# Redesigning a Minibinder Against ATP Synthase Subunit Delta, Mutation by Mutation

The target is ATP synthase subunit delta from a candidate division TM6 bacterium.

Target sequence: MNGKDKLAGKYAQAFVNLYAEKITEEQFFNIMQAHDILSEDNDILLLLEFPFVKEDKKKFIDKFLKKFSLIKEFSGLLNMLIDSHRIVLFVEILEFILWEFQDHTKKIYFDIAASDELSKSEIEIIKRFLMKLSNSDIIYKYSIDKKLIAGLRALSSNFLWQYSVSAKLQKVKRALLEGSL

Starting binder, a 93-residue minibinder: MLKEELRILGRRLIRYMYAFLDNPDDIESEEAEEFIENYNKLINEYIKLFIKIFFDGDDSEEDLEKLEELVEKSDKFEEKFDIDEFIERYKKR

In silico complex, binder last:
């Protein structure tokens, strides 16, 4: 782990320790979306290093947080990064916050994709399967990907569970198909 | 289109900022003081326009006119100060 990763991790750990109770599941996904957008194009972050007049800086930060649906507690973090000329770390800090939140709350994130739309009851079956497999509560995102060959995929943010889920998910897929037959 | 022109101008101003941050410590130079004063004026105008167009979603004809005027000011700024030559002069000190 290089020095920048270590520093970003410290910011993220501090943020989660202070504000975990304010990070809803909706905020978790807002943070994830912000991370994904800013990873592709961080020009708006670089603008934060401009020599702002103090009132314009506060207004810009407030608008920035509203745009990405981030809670106001991020403004303190942004101001610290601006003052230390470390604004580019913000993207990495968001990623580590997602990891720290999962560890702090003892939850595991799964990205669930299906080739065809699943009913609420089918999603609940998959959810309970993943909870039993991981022995953990889960946070999940669900999407449809018609390019899926296997018909159902679940990817964990925790690398350990990616390997164990693949083989066992085929059993859930077979159960769903046999129930249909 | 309006948001794309705003982004292009922003990247230009960011380039000026990074070139300026590598500037030598000679802040008493009249040329350096003029550079800083003019750059700060551009930034202040840009930030106000960025908030209005990008965050608030305003795209009035008045906003377009202000953006075009700001691009012209940035062109004159770059022409006056030749950013690459300015940096080379101060780095050689």
């Amino acid at each position: 782990m290089n020095g920048k990763d270590k520093l970003a991790g410290k910011y993220a750990q501090a943020f989660v320790n202070l504000y975990a109770e304010k990070i809803t599941e909706e905020q978790f996904f807002n943070i994830m979306q912000a991370h994904d957008i800013l990873s592709e194009d961080n020009d708006i972050l670089l603008l934060l290093e401009f020599p702002f007049v103090k009132e314009d800086k506060k207004k810009f930060i407030d608008k920035f947080l509203k745009k990405f649906s981030l809670i106001k507690e991020f403004s303190g973090l942004l101001n610290m990064l601006i003052d230390s000329h470390r604004i580019v770390l913000f993207v990495e800090i968001l990623e580590f916050i997602l990891w720290e939140f999962q560890d702090h709350t003892k939850k595991i994130y799964f990205d669930i994709a299906a080739s065809d739309e699943l009913s609420k009851s089918e999603i609940e079956i998959i959810k309970r399967f993943l909870m039993k497999l991981s022995n953990s509560d889960i946070i999940y995102k669900y999407s449809i990907d018609k390019k899926l060959i296997a018909g159902l995929r679940a990817l964990s943010s925790n690398f350990l569970w990616q390997y164990s889920v693949s083989a066992k998910l085929q059993k859930v897929k077979r159960a769903l198909l046999e129930g249909s037959l | 289109m309006l948001k794309e022109e705003l982004r292009i101008l922003g990247r230009r101003l960011i380039r000026y900022m990074y070139a300026f941050l590598d500037n030598p410590d000679d802040i008493e130079s009249e040329e350096a003081e003029e550079f800083i004063e003019n750059y700060n004026k551009l930034i202040n105008e840009y930030i106000k326009l960025f908030i209005k167009i990008f965050f608030d979603g305003d795209d009035s004809e008045e906003d377009l006119e202000k953006l075009e005027e700001l691009v012209e000011k940035s062109d004159k700024f770059e022409e006056k100060f030749d950013i690459d030559e300015f940096i080379e002069r101060y780095k050689k000190r």

All structures and binding outcomes here are computed, not measured, so experiments might show something different.

## Around the target's Glu49, Phe50 and Phe60

M17K and F50Y on the binder: predicted binding up vs. the running best, which was then the starting design. On helix 1, Met17 had packed on the target's Glu49 and Phe50. Lys17 kept both contacts and added a salt bridge with Glu49, a likely gain from pairing opposite charges. On helix 2, Tyr50 held the same target neighbors as Phe50 had: Ile44, Leu47 and Phe60. Both mutations were carried forward.

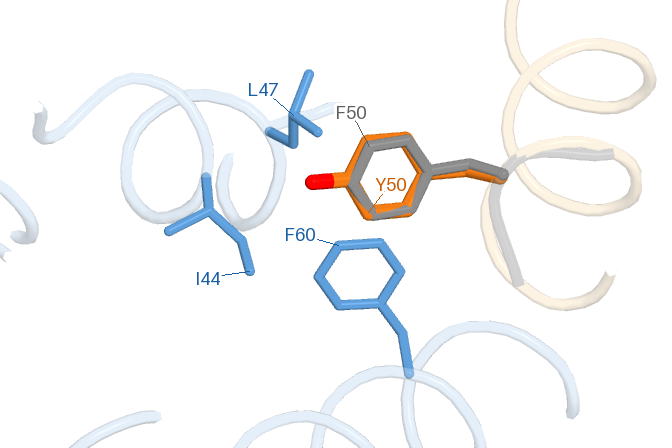
Binder mutation F50Y beside the target's Ile44, Leu47 and Phe60, with the old side chain in gray, the new one in orange and the target's residues in blue. Here and below, any dashes link polar atoms that lie close in one sampled model; the text goes by what most predictions agree on, which may be fewer bonds.

The I14Q, Y39S and F54L variant was built from the running best. Toward the target, it was predicted to be by far the weaker binder. Ile14 had packed on the target's Leu46, Leu47 and Phe50, Tyr39 on Pro51, and Phe54 on Lys67. The model could not place the mutant reliably, so its new contacts cannot be read. Polar Gln14 and Ser39 probably suited these largely nonpolar neighbors poorly. The running best was kept.

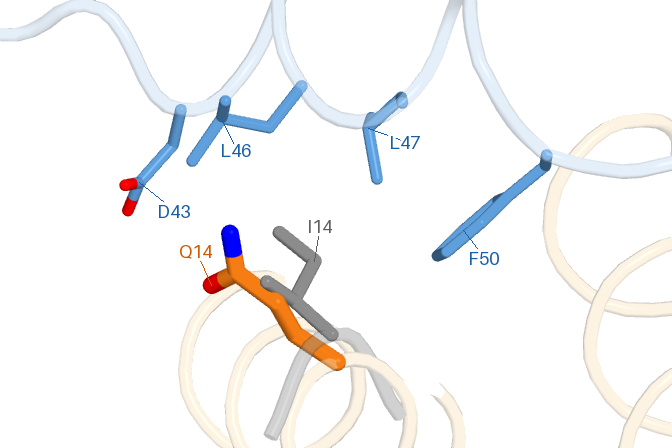
Binder mutation I14Q, laid onto the earlier pose, near the target's Asp43, Leu46, Leu47 and Phe50.

The binder with Y39N, I47E, I51M and F55L was predicted to bind the target far less avidly than the running best. All four positions lie on helix 2. Ile47 had sat against the target's Phe50, Phe52 and Phe60, Ile51 against Lys59 and Phe60, and Phe55 against a patch running from Ile44 to Lys67. No trustworthy placement came back for the mutant. A charged Glu47 among three aromatic rings is a plausible culprit, though the other mutations could share the blame. None was kept.

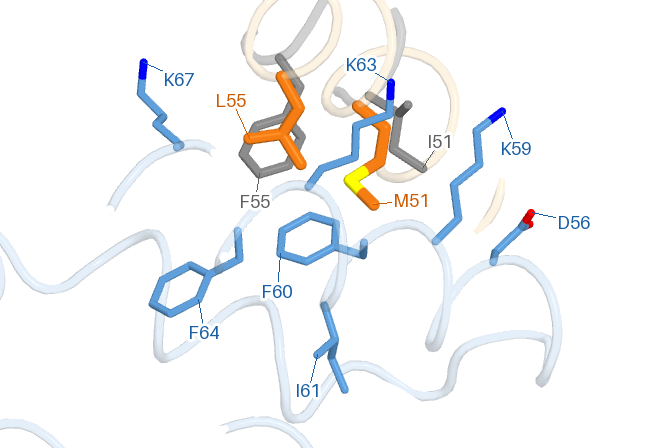
Binder mutations F55L and I51M, laid onto the earlier pose, near the target's Lys59, Phe60, Lys63, Phe64 and Lys67.

## Acidic side chains and the Leu47 patch

Now, when it came to R7M and Y46E, predicted binding to the target got far worse. Arg7, on helix 1, had formed a salt bridge with the target's Asp41. Tyr46, on helix 2, had packed on Leu47 and Phe50. The mutant's pose was too uncertain to interpret, but Met7 cannot replace a salt bridge, and Glu46 would bring charge to a hydrophobic spot. The running best stood.

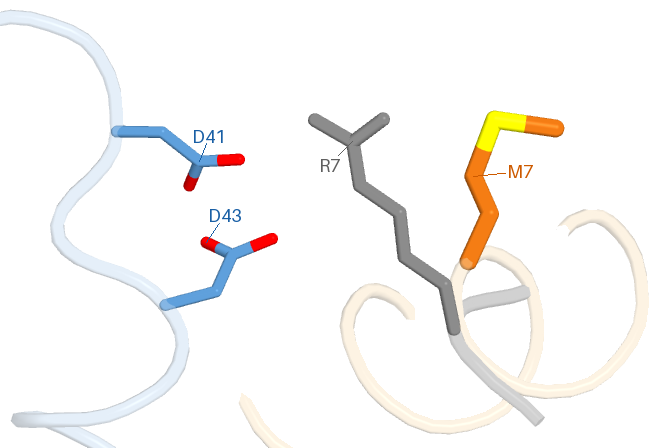
Binder mutation R7M, laid onto the earlier pose, near the target's Asp41 and Asp43.

L13W, I14V and F54L on the binder: predicted binding far down vs. the running best. Leu13 had made only slight contact with the target's Phe50, while Ile14 packed on Leu46, Leu47 and Phe50, and Phe54 on Lys67. Every replacement was still hydrophobic. With no dependable pose for the mutant, the contacts do not say which change did the harm. All three were dropped.

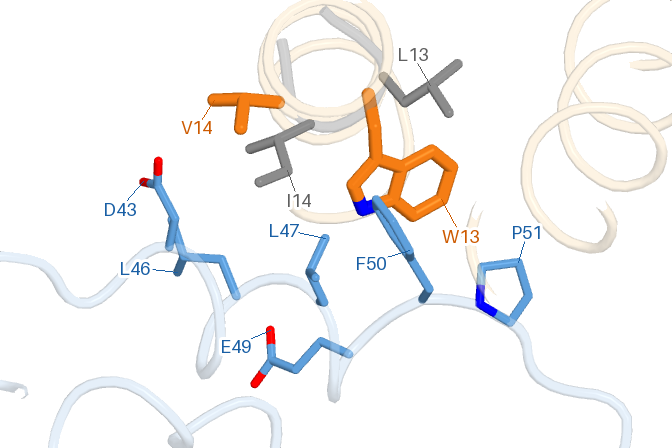
Binder mutations I14V and L13W, laid onto the earlier pose, near the target's Leu46, Leu47 and Phe50.

The I14V, Y39L and F55L variant was built from the running best. Toward the target, it was predicted to be by far the stronger binder. Val14 kept the target's Leu46 and Leu47 but exchanged Phe50 for Asp43. Leu39 packed on Phe50 instead of Pro51. Leu55 gave up Ile44 and held Phe60, Lys63, Phe64 and Lys67. Binder Lys48 lost its salt bridge with Asp56, so the contacts alone do not account for so large a gain. I14V and F55L had each appeared in a failed mutant, which suggests that their companions mattered. All three mutations were carried forward.

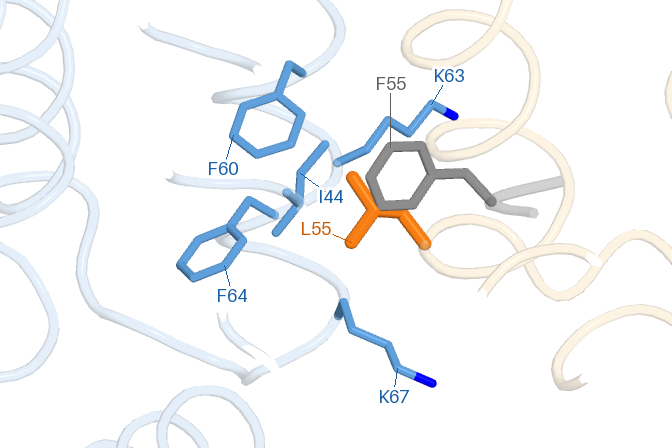
Binder mutation F55L beside the target's Ile44, Phe60, Lys63, Phe64 and Lys67.

## From the target's Phe50 to Asp56

The binder with V14Y, I43V, N44A and F54Y was predicted to bind the target far less avidly than the running best. Tyr14 kept only Leu46 of Val14's three target contacts. Asn44 had hydrogen-bonded to the backbone of Pro51 and packed on Phe52; Ala44, with no polar group in its side chain, lost both contacts. Val43 kept Leu47 and Phe50 and added Val53, while Tyr54 touched Lys67 only lightly. The losses at 14 and 44 may explain part of the drop. The running best was unchanged.

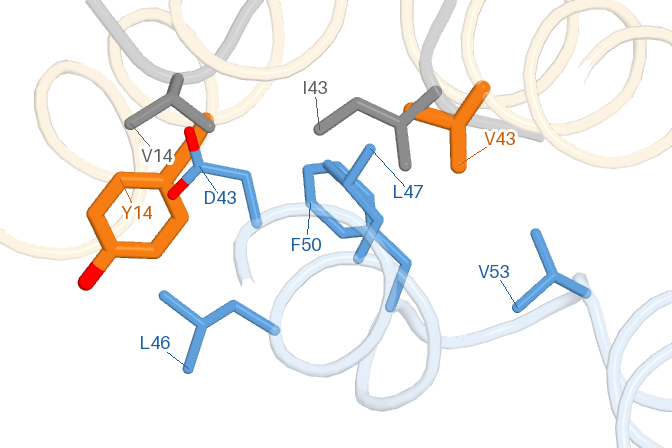
Binder mutations I43V and V14Y near the target's Asp43, Leu46, Leu47, Phe50 and Val53.

Now, when it came to L13I, I47E, F54W and D56E, predicted binding to the target got far worse. Leu13 had packed on the target's Leu47, Ile47 on Leu48 and Phe52, and Phe54 on Lys67. Asp56 had formed a salt bridge with Lys63. The model lost confidence in how this mutant docks. D56E preserves the negative charge, whereas I47E puts a charge beside hydrophobic residues, so I47E is the likelier problem. Nothing was carried forward.

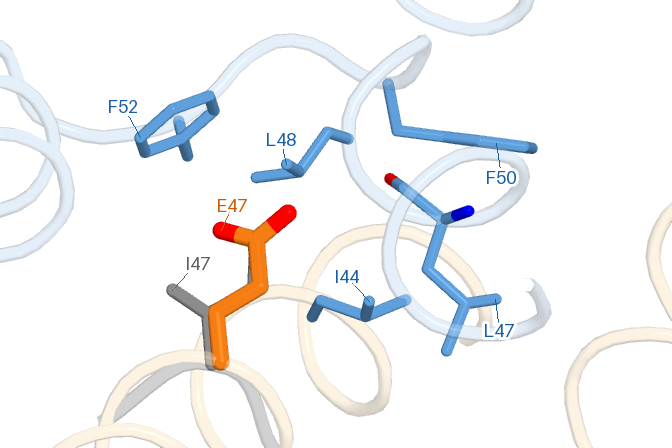
Binder mutation I47E, laid onto the earlier pose, near the target's Leu47, Leu48, Phe50 and Phe52.

K3E, R7E, Y46A and L55I on the binder: predicted binding far down vs. the running best. Lys3 had sat near the target's Lys67, so on charge alone K3E looks favorable. R7E, however, set a negative charge where Arg7 had packed on Asp41, and Y46A removed the ring that packed on Leu47. Leu55 had covered Phe60, Lys63, Phe64 and Lys67. Without a reliable pose, repulsion at position 7 is only a reasonable guess. The mutant was set aside.

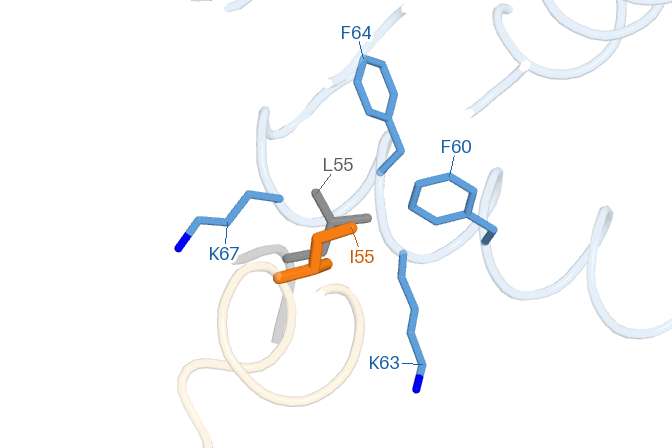
Binder mutation L55I near the target's Phe60, Lys63, Phe64 and Lys67.

The R11H, L39A and L55V variant was built from the running best. Toward the target, it was predicted to be by far the weaker binder. Arg11 had formed a salt bridge with the target's Asp43, which His11 merely brushed. Ala39 still reached Phe50, but Val55 lost Phe60 and Phe64, keeping only Lys63 and Lys67. The lost salt bridge and smaller side chains probably contributed. The running best stayed in place.

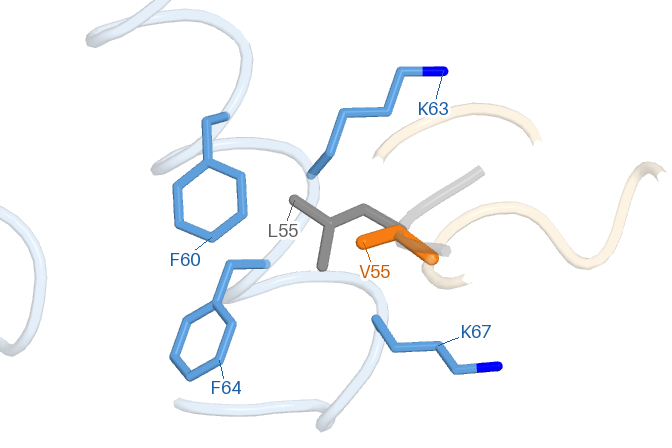
Binder mutation L55V near the target's Phe60, Lys63, Phe64 and Lys67.

The binder with N23M, N40G, N44S and F81H was predicted to bind the target more avidly than the running best. Positions 23 and 81 had no steady target contact before or after. Gly40 touched the target only lightly, as Asn40 had. Ser44 exchanged the hydrogen bond to Pro51's backbone for one to Asp56, and binder Lys48 regained its salt bridge with Asp56. That added polar pairing at Asp56 may have helped. All four mutations were carried forward.

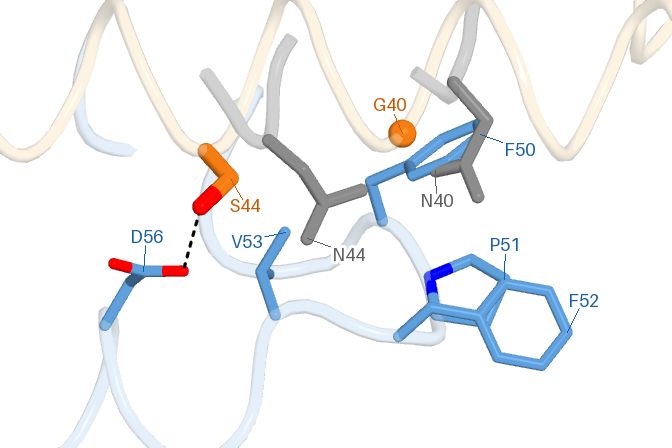
Binder mutations N44S and N40G near the target's Phe50, Pro51, Phe52, Val53 and Asp56.

Now, when it came to L2I, D26E, G40A and Y50F, predicted binding to the target stayed about where it was. Positions 2 and 26 made no steady contact, and Ala40 touched the target as lightly as Gly40. Phe50 packed on the target's Ile44 and Phe60, just as Tyr50 had, so the aromatic ring appears to supply most of the contact here. The running best was retained.

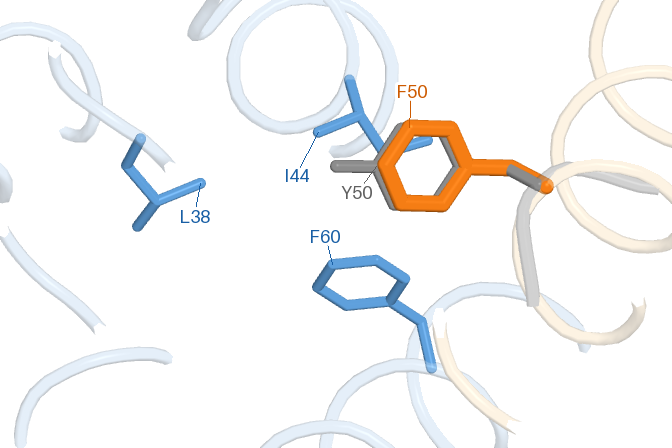
Binder mutation Y50F near the target's Leu38, Ile44 and Phe60.

## Position 55 and the charged contacts

G10L, L39F, K48R and L55F on the binder: predicted binding far down vs. the running best. Leu10 packed on the target's Asp43 and Leu47, Arg48 preserved the salt bridge with Asp56, and Phe55 kept all of Leu55's contacts while adding Ile44. Against that, Phe39 lost its packing on Phe50, and Arg7 its contact with Asp41. These mixed changes do not explain so large a drop. None of the mutations was kept.

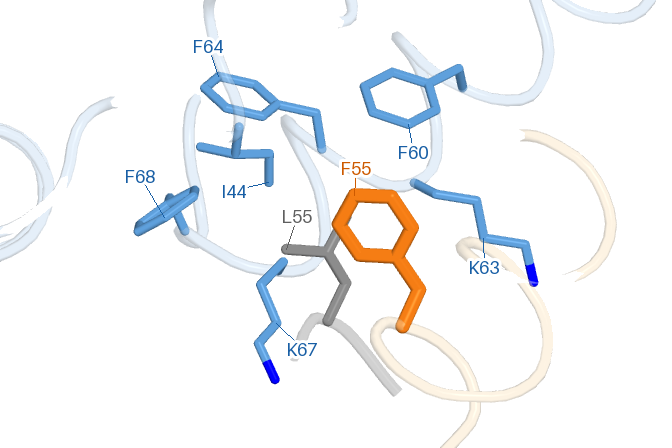
Binder mutation L55F near the target's Ile44, Phe60, Lys63, Phe64 and Lys67.

The I8R, K48Q and L55F variant was built from the running best. Toward the target, it was predicted to be neither clearly stronger nor weaker. Arg8 found no steady partner. Gln48 replaced the salt bridge to Asp56 with a hydrogen bond, and Phe55 packed on the same four target residues as Leu55. Those largely preserved contacts fit the flat result. The running best carried on.

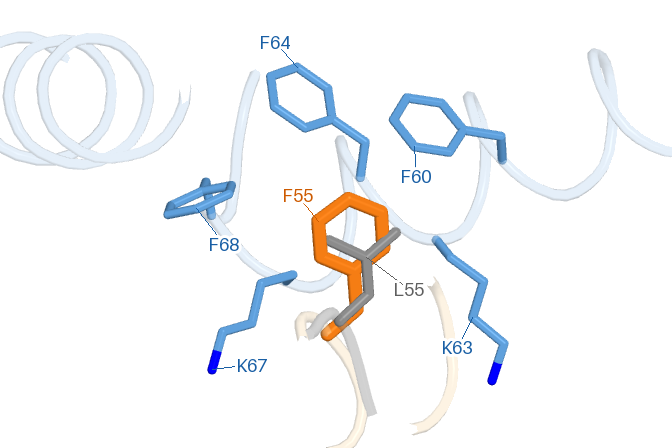
Binder mutation L55F near the target's Phe60, Lys63, Phe64, Lys67 and Phe68.

The binder with G10A and K17L was predicted to bind the target about as avidly as the running best. Lys17 had formed a salt bridge with Glu49 and a hydrogen bond to the backbone of Leu46. Leu17 lost both but packed on Leu47 and Phe50, and this hydrophobic contact may have offset the loss. Ala10 made only slight contact. Neither mutation was adopted.

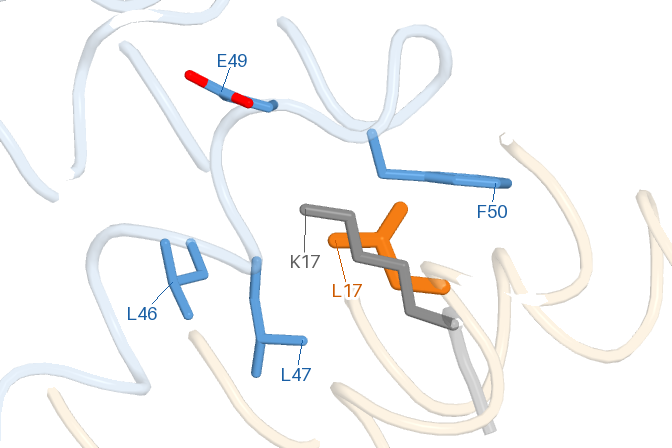
Binder mutation K17L near the target's Leu46, Leu47, Glu49 and Phe50.

Now, when it came to R7Y, R11L, L13I and V14A, predicted binding to the target got far worse. Tyr7 still packed on Asp41 and hydrogen-bonded to the backbone of Glu40, but Arg7's salt bridge with Glu40 was gone. Leu11 lost the salt bridge with Asp43, Ala14 had only faint contacts, and Ile13 still packed on Leu47. The whole pose shifted too. Losing two positive charges beside acidic residues probably hurt. The running best remained.

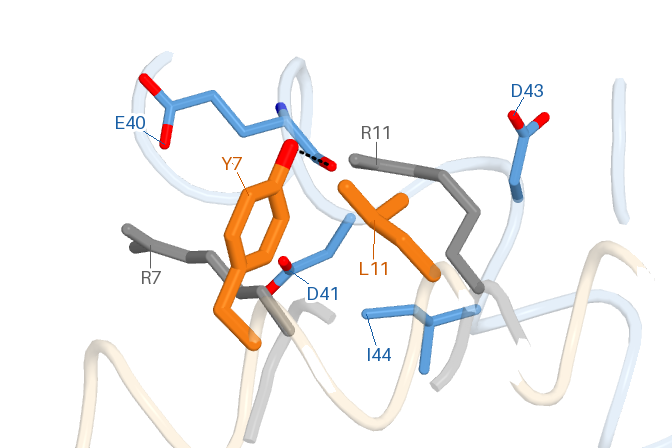
Binder mutations R7Y and R11L near the target's Glu40, Asp41, Asp43 and Ile44.

G40I, S44Y, L55F and D56W on the binder: predicted binding far down vs. the running best. Ser44 had hydrogen-bonded to the target's Asp56, and binder Asp56 had formed a salt bridge with Lys63. The mutant had no dependable pose. Trp56 cannot supply the lost negative charge, but the bulkier residues at 40 and 44 may also have contributed. All four were discarded.

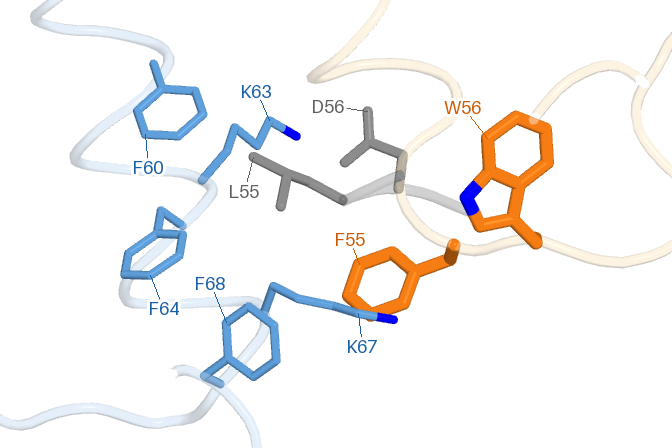
Binder mutations L55F and D56W, laid onto the earlier pose, near the target's Phe60, Lys63, Phe64 and Lys67.

The K17R, I51V and L55K variant was built from the running best. Toward the target, it was predicted to be the weaker binder. Arg17 kept the salt bridge with Glu49 but lost the hydrogen bond to Leu46's backbone. Val51 kept Phe60 and Lys63 but lost Lys59. Lys55 held no steady contact, plausibly because its positive charge suits a patch containing Lys63 and Lys67 poorly. The running best was kept.

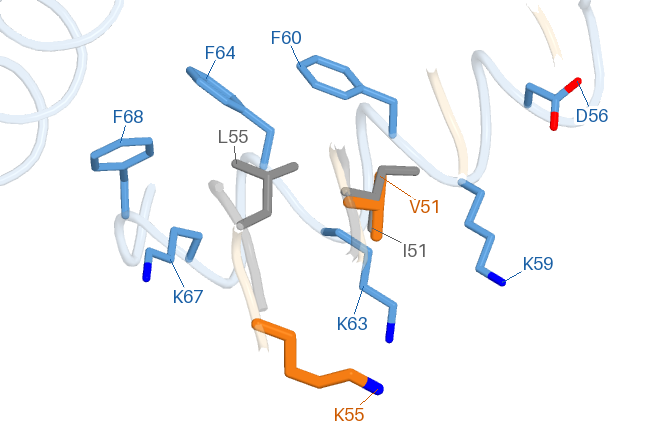
Binder mutations I51V and L55K near the target's Lys59, Phe60, Lys63, Phe64 and Lys67.

## The final design

The overall best was the mutant that introduced N23M, N40G, N44S and F81H, on top of M17K, F50Y, I14V, Y39L and F55L. It was predicted to bind far better than the starting design.

Final binder: MLKEELRILGRRLVRYKYAFLDMPDDIESEEAEEFIENLGKLISEYIKLYIKIFLDGDDSEEDLEKLEELVEKSDKFEEKHDIDEFIERYKKR

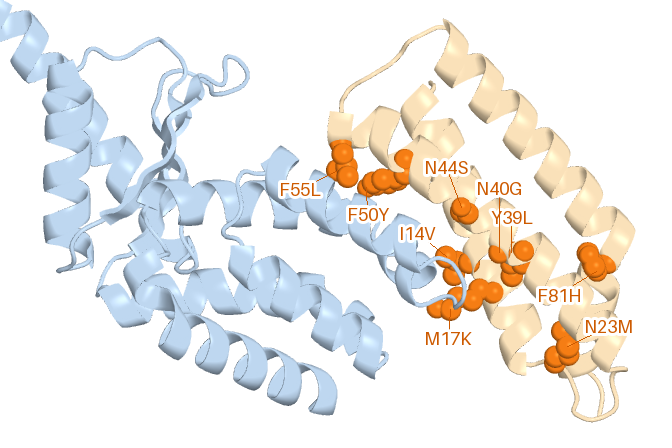
The whole final complex, with the target in pale blue, the binder in pale orange and the side chains that differ from the start as orange spheres.

## What this target wants from a binder

The predictions favor a hydrophobic core flanked by matched charges. Every mutant combined several mutations, so these lessons describe tendencies, not the proven effect of any one residue.

On helix 1, they favor Arg7 and Arg11 facing the target's acidic Glu40, Asp41 and Asp43; every mutant that replaced either one fared far worse. Position 14 seems to want a mid-sized hydrophobic residue such as Val against Leu46 and Leu47. Position 17 looks more flexible, since Lys and Leu came out about even.

On helix 2, Leu39, Ile43, Tyr46, Ile47 and Ile51 cover hydrophobic parts of the target, including Leu47, Phe50 and Phe60. Position 50 accepts Tyr or Phe. Position 55 calls for a hydrophobic side chain over Phe60 and Phe64: Leu served well, and Phe matched it in one mutant but appeared in two that failed. Near the target's Asp56, Ser44 and Lys48 offer polar partners, and Gln48 was tolerated once. Binder Asp56 complements Lys63.

The predictions advise against Glu at positions 46 and 47, Lys at 55, and polar residues at 14 and 39. They also urge caution with several changes at once, even conservative ones, because some of those mutants failed for reasons their contacts do not reveal.